# Substitutions in a minibinder against 5-formyltetrahydrofolate cyclo-ligase

A helical surface that mixes hydrophobic side chains with lysines and arginines poses two problems: a binder must cover the nonpolar groups while accommodating the positive charges beside them. Such a site on 5-formyltetrahydrofolate cyclo-ligase from Caldicellulosiruptor was addressed with an 83-residue minibinder. All structures and binding effects were computed rather than measured.

Target sequence: MVKRKIRKVIGIRRKLVEPRKKLYLDILVYRNLKKLLSTFEFQTIFIYMSLPYEVDTKRIMEYLLKKNKKVYVPKVVNSAEMVACEYKGENKLHRNKLGILEPSSTQQIPPSQIDVCIVPIVAFDKDLNRVGFGKGYYDRFLKKAAQHCVKVGVAYHFQKVKKIRAEEHDVKLDVIVTDRLVLLQKNSYRGEYDEKDTT

Starting binder sequence: DPVEELRKAVKEVVSKGPDDEEVKKILKLFKEVLKNNKDMSSDSREEILDLLFEVMDYVGDDEEIYNLIVDIFKLLVSSESNQ

The two are predicted to dock like this:
């Protein structure tokens, strides 16, 4: 299936999720993401600031701050690139000239110093291939990340598709977290467990 | 302490492997604790959420249980400071 068609179909489905169901799914993703992040040591995390139809990241960002993690969020700096800016809490945000919330801090971290990257995805398959939003920001950013960086995709389980054709330059994820499961490659981290169904 | 009383009730119910009626009963207790304690700290709300996750391991496919859980989630995420 052409990636543009996948983006359109999944985009419509996300916007049609009723508010009560979205809340339910977001908290289940939070549960699974919190559980995953408790299984290893890290200090620095790069995580997107969610739009209304994306998997909510506000709760996990606040949780991580309370755990004394260094949290960074994306800031687009041109048509091709983004940087990781320190996030110090909701009360440390401002709106720029375009009305977009961004951190008041200008402190940045090089991608090579990020321990965990939380990637918003449009679609994924069982082999951890993904469809992003089509601008390539995450692929370019992740190519600069260190080998130790754990790349975590977050999505609703209904964003799973049967097969995605991987392109040569696509950066693969290490794990995908949904409201229903944590999907790992067999040899990635643990090798002992795949996620149990959390219905 | 209402959080401590909830914790004790959850641990007792979970230790026995509750049926759907026992799950509904404890979920209603979650709702009452949250309704009666709207000013509780974010740490207490996170602890209540973790306790709720323990109960959710025993839930089946039941519409009333689903609605109770969503009502509890709404109470947990609502900002009393905004209203």
């Amino acid at each position: 299936m052409v990636k543009r068609k996948i983006r359109k179909v999944i985009g419509i489905r996300r916007k049609l999720v009723e508010p009560r169901k979205k809340l339910y799914l977001d908290i289940l993703v939070y549960r699974n993401l919190k559980k995953l992040l408790s299984t290893f040591e890290f200090q620095t995390i790069f995580i997107y600031m969610s739009l209304p139809y994306e998997v909510d990241t506000k709760r996990i960002m606040e949780y991580l701050l309370k755990k004394n993690k260094k949290v960074y969020v994306p800031k687009v700096v041109n048509s091709a690139e983004m940087v990781a800016c320190e996030y110090k809490g909701e009360n440390k945000l401002h709106r720029n000239k375009l009305g977009i919330l961004e951190p008041s801090s200008t402190q940045q971290i090089p991608p090579s110093q990020i321990d965990v990257c939380i990637v918003p995805i449009v679609a994924f398959d069982k082999d951890l291939n993904r469809v992003g939003f089509g601008k390539g920001y995450y692929d370019r950013f992740l190519k600069k990340a260190a080998q130790h960086c754990v790349k975590v995709g977050v999505a609703y389980h209904f964003q799973k598709v049967k097969k995605i054709r991987a392109e040569e330059h696509d950066v693969k994820l290490d794990v995908i977290v949904t409201d229903r499961l944590v999907l790992l490659q067999k040899n990635s981290y643990r090798g002992e467990y795949d996620e149990k169904d959390t219905t | 302490d209402p959080v401590e009383e909830l914790r004790k009730a959850v641990k007792e119910v979970v230790s026995k492997g509750p049926d759907d009626e026992e799950v509904k009963k404890i979920l209603k207790l979650f709702k009452e604790v949250l309704k009666n304690n709207k000013d509780m700290s974010s740490d207490s709300r996170e602890e209540i959420l973790d306790l709720l996750f323990e109960v959710m391991d025993y839930v089946g496919d039941d519409e009333e249980i689903y609605n109770l859980i969503v009502d509890i989630f709404k109470l947990l995420v609502s900002s009393e400071s905004n209203q």

The binder met the target through helices 3 and 4. Each design was made from, and compared with, the best one so far, termed the baseline.

## p.Glu46Asp and p.Phe73Ile

With p.Glu46Asp and p.Phe73Ile on the binder, predicted binding fell sharply. Glu46 in helix 3 had hydrogen-bonded to target Tyr30 and formed salt bridges with Lys34 and Arg59, while Phe73 in helix 4 had covered target Leu23, Tyr24 and Ile27. Both replacements were smaller, but no reliable pose emerged and their effects could not be separated.

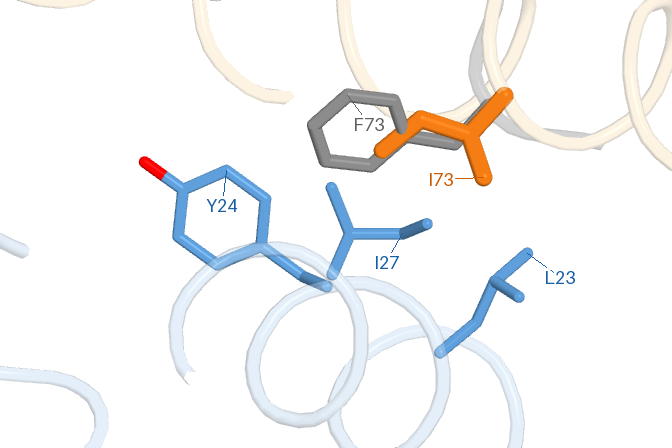
Binder p.Phe73Ile near target Leu23, Tyr24 and Ile27, with the old side chain gray, the new one orange and target residues blue. Dashes in these pictures mark polar contacts in a single prediction; only those that persist from model to model count as bonds in the text.

## p.Asp43Met

Computational scoring placed p.Asp43Met far below the baseline. Asp43 in helix 3 had formed a salt bridge with target Lys66. The variant could not be positioned with confidence, perhaps because neutral methionine offered that lysine no countercharge.

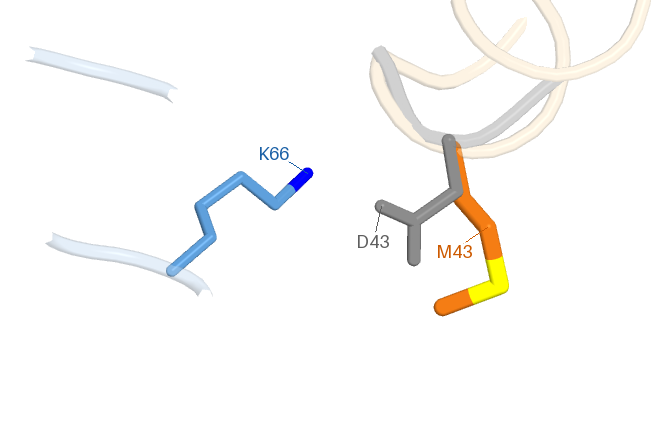
Binder p.Asp43Met beside target Lys66, overlaid on the baseline pose.

## p.Phe53Tyr

In the model, p.Phe53Tyr rendered the binder less potent at binding the target. Phe53 in helix 3 had rested against target Ile27 and Arg31. The new pose was uncertain, but the added hydroxyl may have been hard to fit or solvate there.

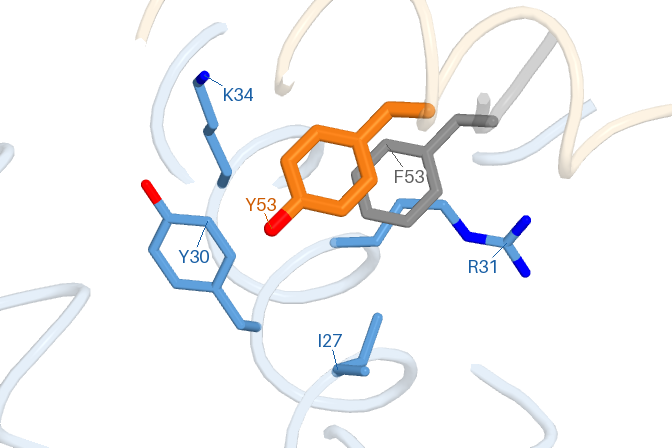
Binder p.Phe53Tyr near target Ile27, Tyr30, Arg31 and Lys34.

## p.Leu76Ile

Predicted binding rose with p.Leu76Ile, and this design became the baseline. Both leucine and isoleucine at this helix 4 position only grazed target Arg59, so the contacts did not explain the gain.

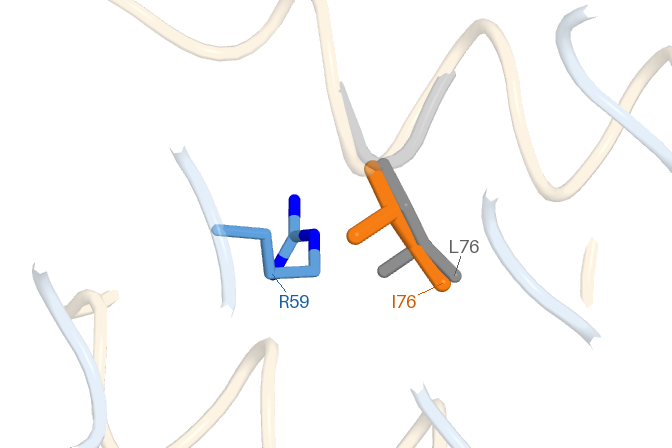
Binder p.Leu76Ile beside target Arg59.

## p.Phe53Gln

The calculation ranked p.Phe53Gln well beneath the baseline. A polar amide replaced the ring that had lain against target Ile27 and Arg31, and no dependable pose remained. Like the tyrosine result, this suggested that the position suited a wholly nonpolar side chain.

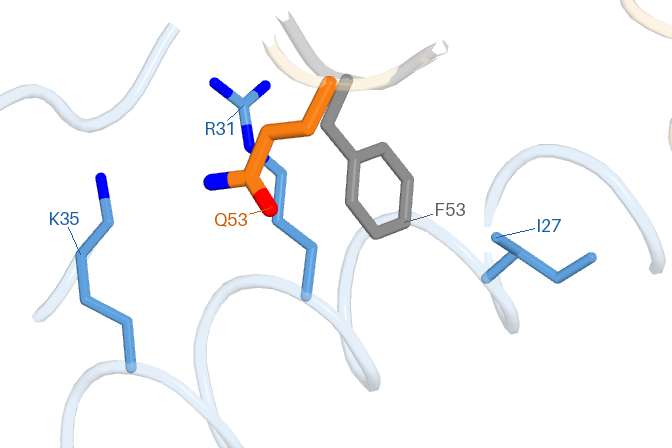
Binder p.Phe53Gln near target Ile27, Arg31 and Lys35, overlaid on the baseline pose.

## p.Phe53Gln and p.Phe73Ile

Together, p.Phe53Gln and p.Phe73Ile were predicted to make the binder much less potent. Both rings flanking target Ile27 were removed, and the pose was unresolved. Because p.Phe53Gln alone had caused a large loss, the result said little about Ile73.

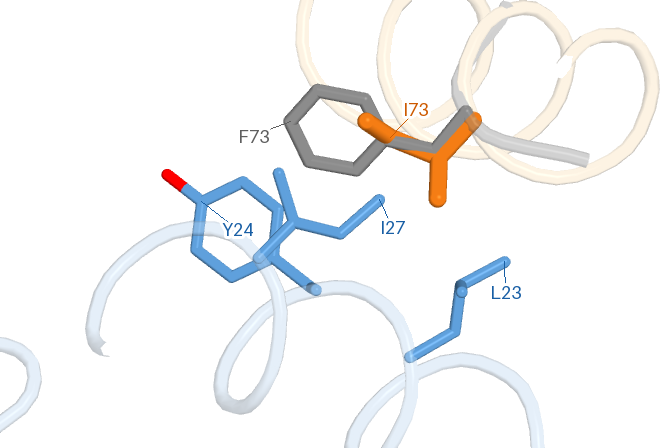
Binder p.Phe73Ile near target Leu23, Tyr24 and Ile27, overlaid on the baseline pose.

## p.Phe53Ile and p.Asp57Glu

With p.Phe53Ile and p.Asp57Glu, modelled binding dropped steeply. Both helix 3 positions had engaged target Arg31, Phe53 by packing and Asp57 by a salt bridge. Nonpolar character and charge were conserved, so shape or reach may have mattered, although no trustworthy pose was obtained and neither substitution was isolated.

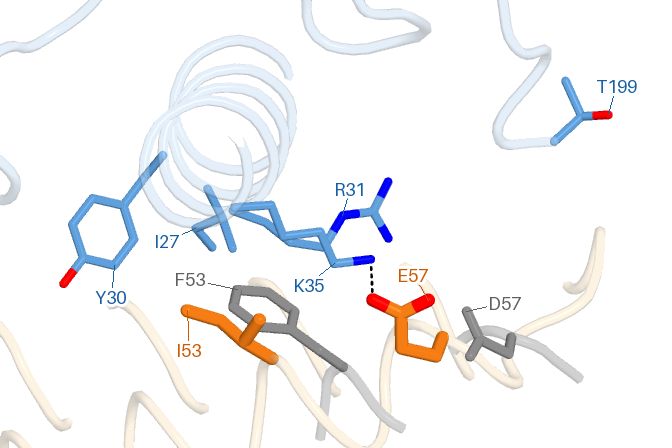
Binder p.Phe53Ile and p.Asp57Glu near target Ile27, Tyr30, Arg31 and Lys35.

## p.Glu46Lys

Predicted scoring put p.Glu46Lys far below the baseline. The substitution reversed a charge that had paired with target Lys34 and Arg59. Repulsion was a plausible cause, though the variant lacked a credible pose in which to check it.

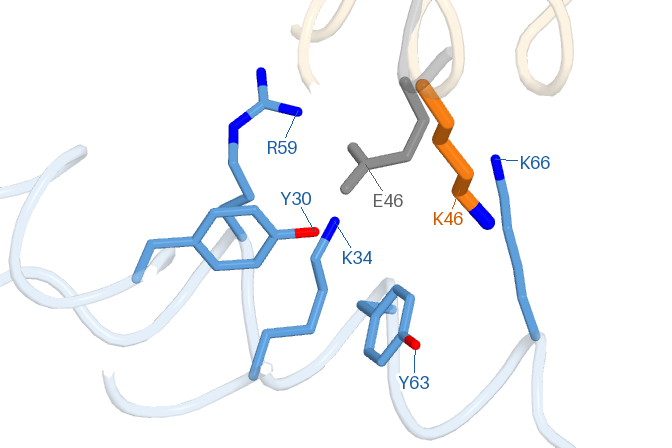
Binder p.Glu46Lys near target Tyr30, Lys34 and Arg59, overlaid on the baseline pose.

## p.Phe73Asp

In the prediction, p.Phe73Asp left the binder about as potent as the baseline, and it was not retained. Asp73 gave up target Leu23 and Tyr24, kept Ile27 and formed a salt bridge with Arg59, which binder Glu46 released. Binder Met56 gained packing on target Ile27 and Leu28. The new contacts may have offset the lost ring.

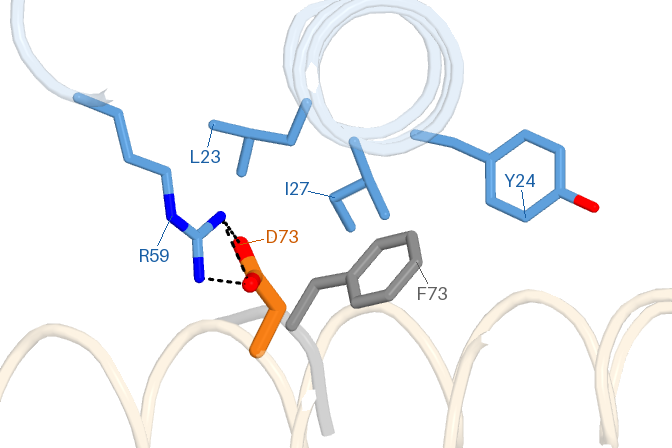
Binder p.Phe73Asp near target Leu23, Tyr24, Ile27 and Arg59.

## p.Tyr66Lys and p.Phe73Ile

With p.Tyr66Lys and p.Phe73Ile, computed binding increased, and both were carried forward. In helix 4, binder Tyr66 had leaned on target Tyr24, whereas its replacement made no persistent contact. Ile73 preserved the packing on target Leu23, Tyr24 and Ile27, and binder Asn67 lost a hydrogen bond to target Arg20. These contacts did not account for the gain, and neither substitution could be credited alone.

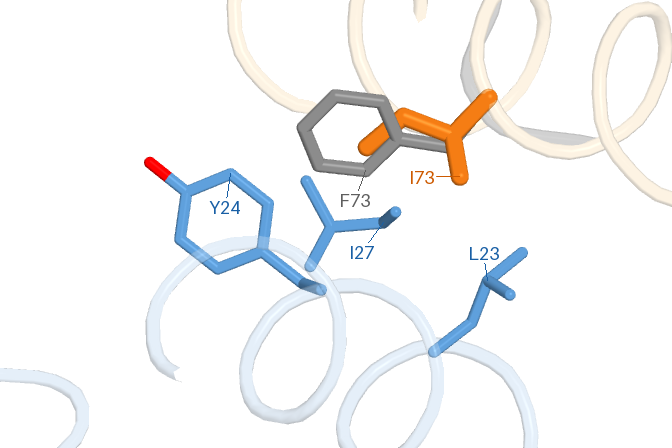
Binder p.Phe73Ile near target Leu23, Tyr24 and Ile27.

## p.Val77Gln

Modelling placed p.Val77Gln above the baseline, which it replaced. Valine and glutamine alike made only glancing contact from helix 4 with target Leu23 and Arg59, while binder Lys66 now packed against target Tyr24. A polar side chain with greater helix propensity may have suited this peripheral position.

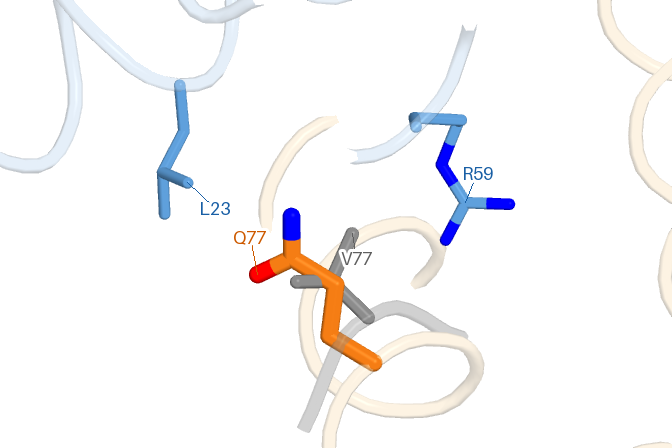
Binder p.Val77Gln near target Leu23 and Arg59.

## p.Glu46Met and p.Ile73Met

The pair p.Glu46Met and p.Ile73Met rendered the binder far less potent in the model. Met46 touched target Tyr63 and Lys66 but lacked the glutamate's hydrogen bond to Tyr30 and salt bridges to Lys34 and Arg59. Met73 kept target Ile27 and added Arg59, while binder Leu49 and Phe53 slipped off Ile27. Since position 73 had tolerated other residues, losing Glu46 was the likelier cause, though it was not isolated.

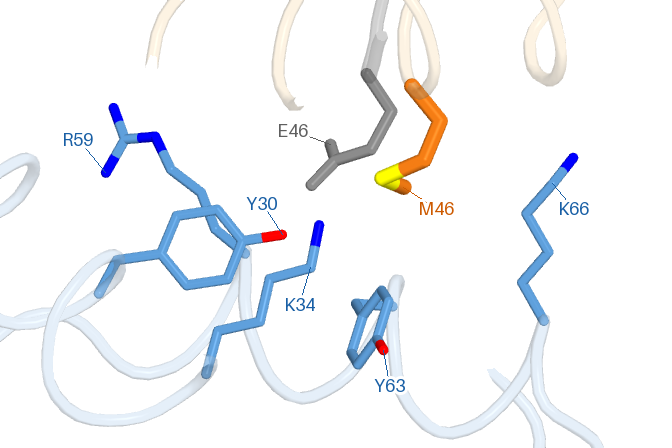
Binder p.Glu46Met near target Tyr30, Lys34, Arg59, Tyr63 and Lys66.

## p.Phe53Tyr on the updated baseline

With p.Phe53Tyr in this background, predicted binding was sharply down. Tyr53 retained the packing on target Ile27, Tyr30 and Arg31, but binder Glu46 lost its salt bridge to target Arg59. That bridge had also disappeared with p.Phe73Asp without a net penalty, so the contacts explained little. A poorly accommodated hydroxyl remained a possibility.

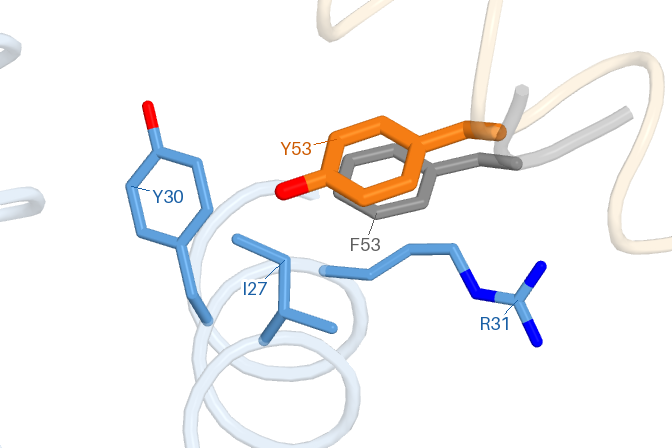
Binder p.Phe53Tyr near target Ile27, Tyr30 and Arg31.

## p.Leu49Val and p.Val59Ile

Computed scoring put p.Leu49Val with p.Val59Ile below the baseline. Leu49 in helix 3 had packed against target Ile27, Tyr30 and Arg59, which the shorter valine scarcely reached. Binder position 59, in a loop, only brushed target Tyr24 before and after, and binder Met56 lost contact with that tyrosine. Looser packing at position 49 was a plausible but unisolated cause.

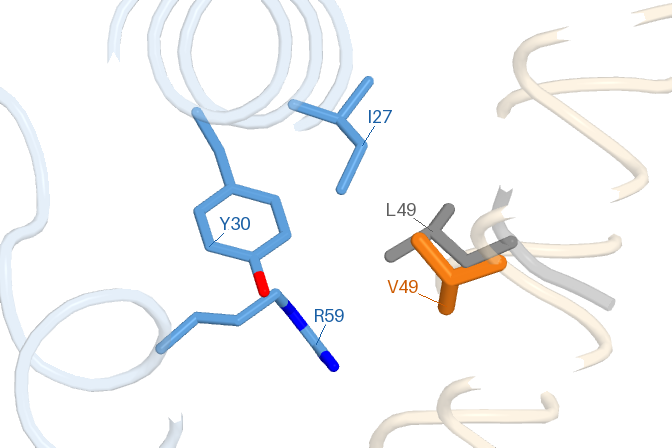
Binder p.Leu49Val near target Ile27, Tyr30 and Arg59.

## p.Val70Ile and p.Ile73Phe

Combining p.Val70Ile and p.Ile73Phe left predicted potency essentially unchanged, and the baseline was kept. Position 70 in helix 4 traded target Arg20 for Leu23 while holding Tyr24, and Phe73 extended beyond Ile27 to Tyr30 and Arg59. Binder Met56 and Asn67 gained hydrogen bonds to target Arg31 and Arg20, respectively, but binder Glu46 lost Tyr30 and Arg59. Gains and losses appeared to cancel.

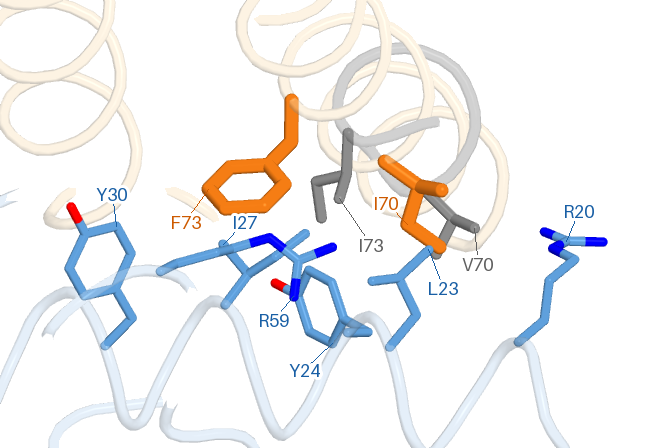
Binder p.Val70Ile and p.Ile73Phe near target Arg20, Leu23, Tyr24, Ile27, Tyr30 and Arg59.

## p.Leu49Ala and p.Ile69Met

With p.Leu49Ala and p.Ile69Met, expected binding fell markedly. Alanine removed most of the side chain that had met target Ile27, Tyr30 and Arg59, and methionine replaced a helix 4 residue lying against target Tyr24. No reliable pose resulted. The loss fitted a need for bulk at position 49, although Met69 may have contributed.

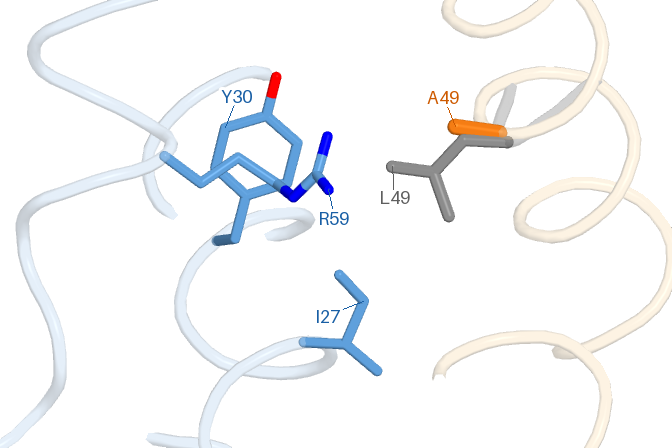
Binder p.Leu49Ala near target Ile27, Tyr30 and Arg59, overlaid on the baseline pose.

## p.Glu22Ser and p.Lys74Gln

The prediction placed p.Glu22Ser with p.Lys74Gln above the baseline, and both were kept. Position 22 in helix 2 made no lasting target contact in either form. Lys74 in helix 4 had held a positive charge near target Arg20, whereas Gln74 hydrogen-bonded to that arginine and still packed on Leu23. Binder Glu46 lost its bridge to target Arg59. Relief of repulsion offered a reasonable explanation, though an effect of Ser22 could not be excluded.

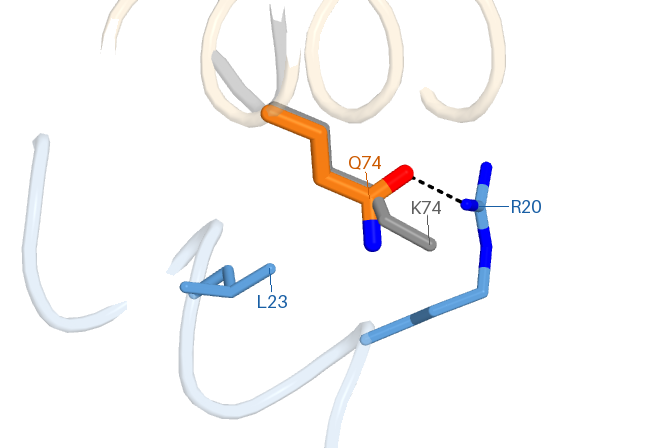
Binder p.Lys74Gln near target Arg20 and Leu23.

## Final design and requirements of the site

The best design carried p.Glu22Ser, p.Tyr66Lys, p.Phe73Ile, p.Lys74Gln, p.Leu76Ile and p.Val77Gln. It was predicted to bind far better than the starting design, with a confidently modelled interface.

Final binder sequence: DPVEELRKAVKEVVSKGPDDESVKKILKLFKEVLKNNKDMSSDSREEILDLLFEVMDYVGDDEEIKNLIVDIIQLIQSSESNQ

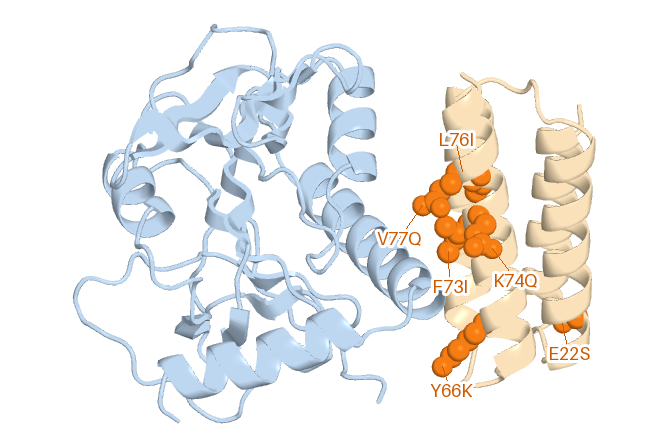
The final complex, with the target pale blue, the binder pale orange and side chains that differ from the start as orange spheres.

The predictions favored a nonpolar center, with binder Leu49 and Phe53 over target Ile27 and Tyr30, and binder Met56, Ile69 and Val70 around target Tyr24. Acidic residues bordered it: binder Glu46 and Asp50 paired with target Lys34, Asp57 with Arg31, Asp71 with Arg20, and Glu80 with Arg59. Asp43 also appeared worth keeping, although its bridge to target Lys66 was absent from the final model. Helix 4 offered more latitude, accepting varied residues at position 73 and favoring Ile76, Gln77 and, tentatively, a neutral hydrogen-bonding residue at position 74.

The predictions argued against replacing binder Phe53, even with tyrosine, against shortening Leu49 and against altering Glu46, although some of this evidence came from paired substitutions. They also disfavored positive charges facing the target's lysines and arginines.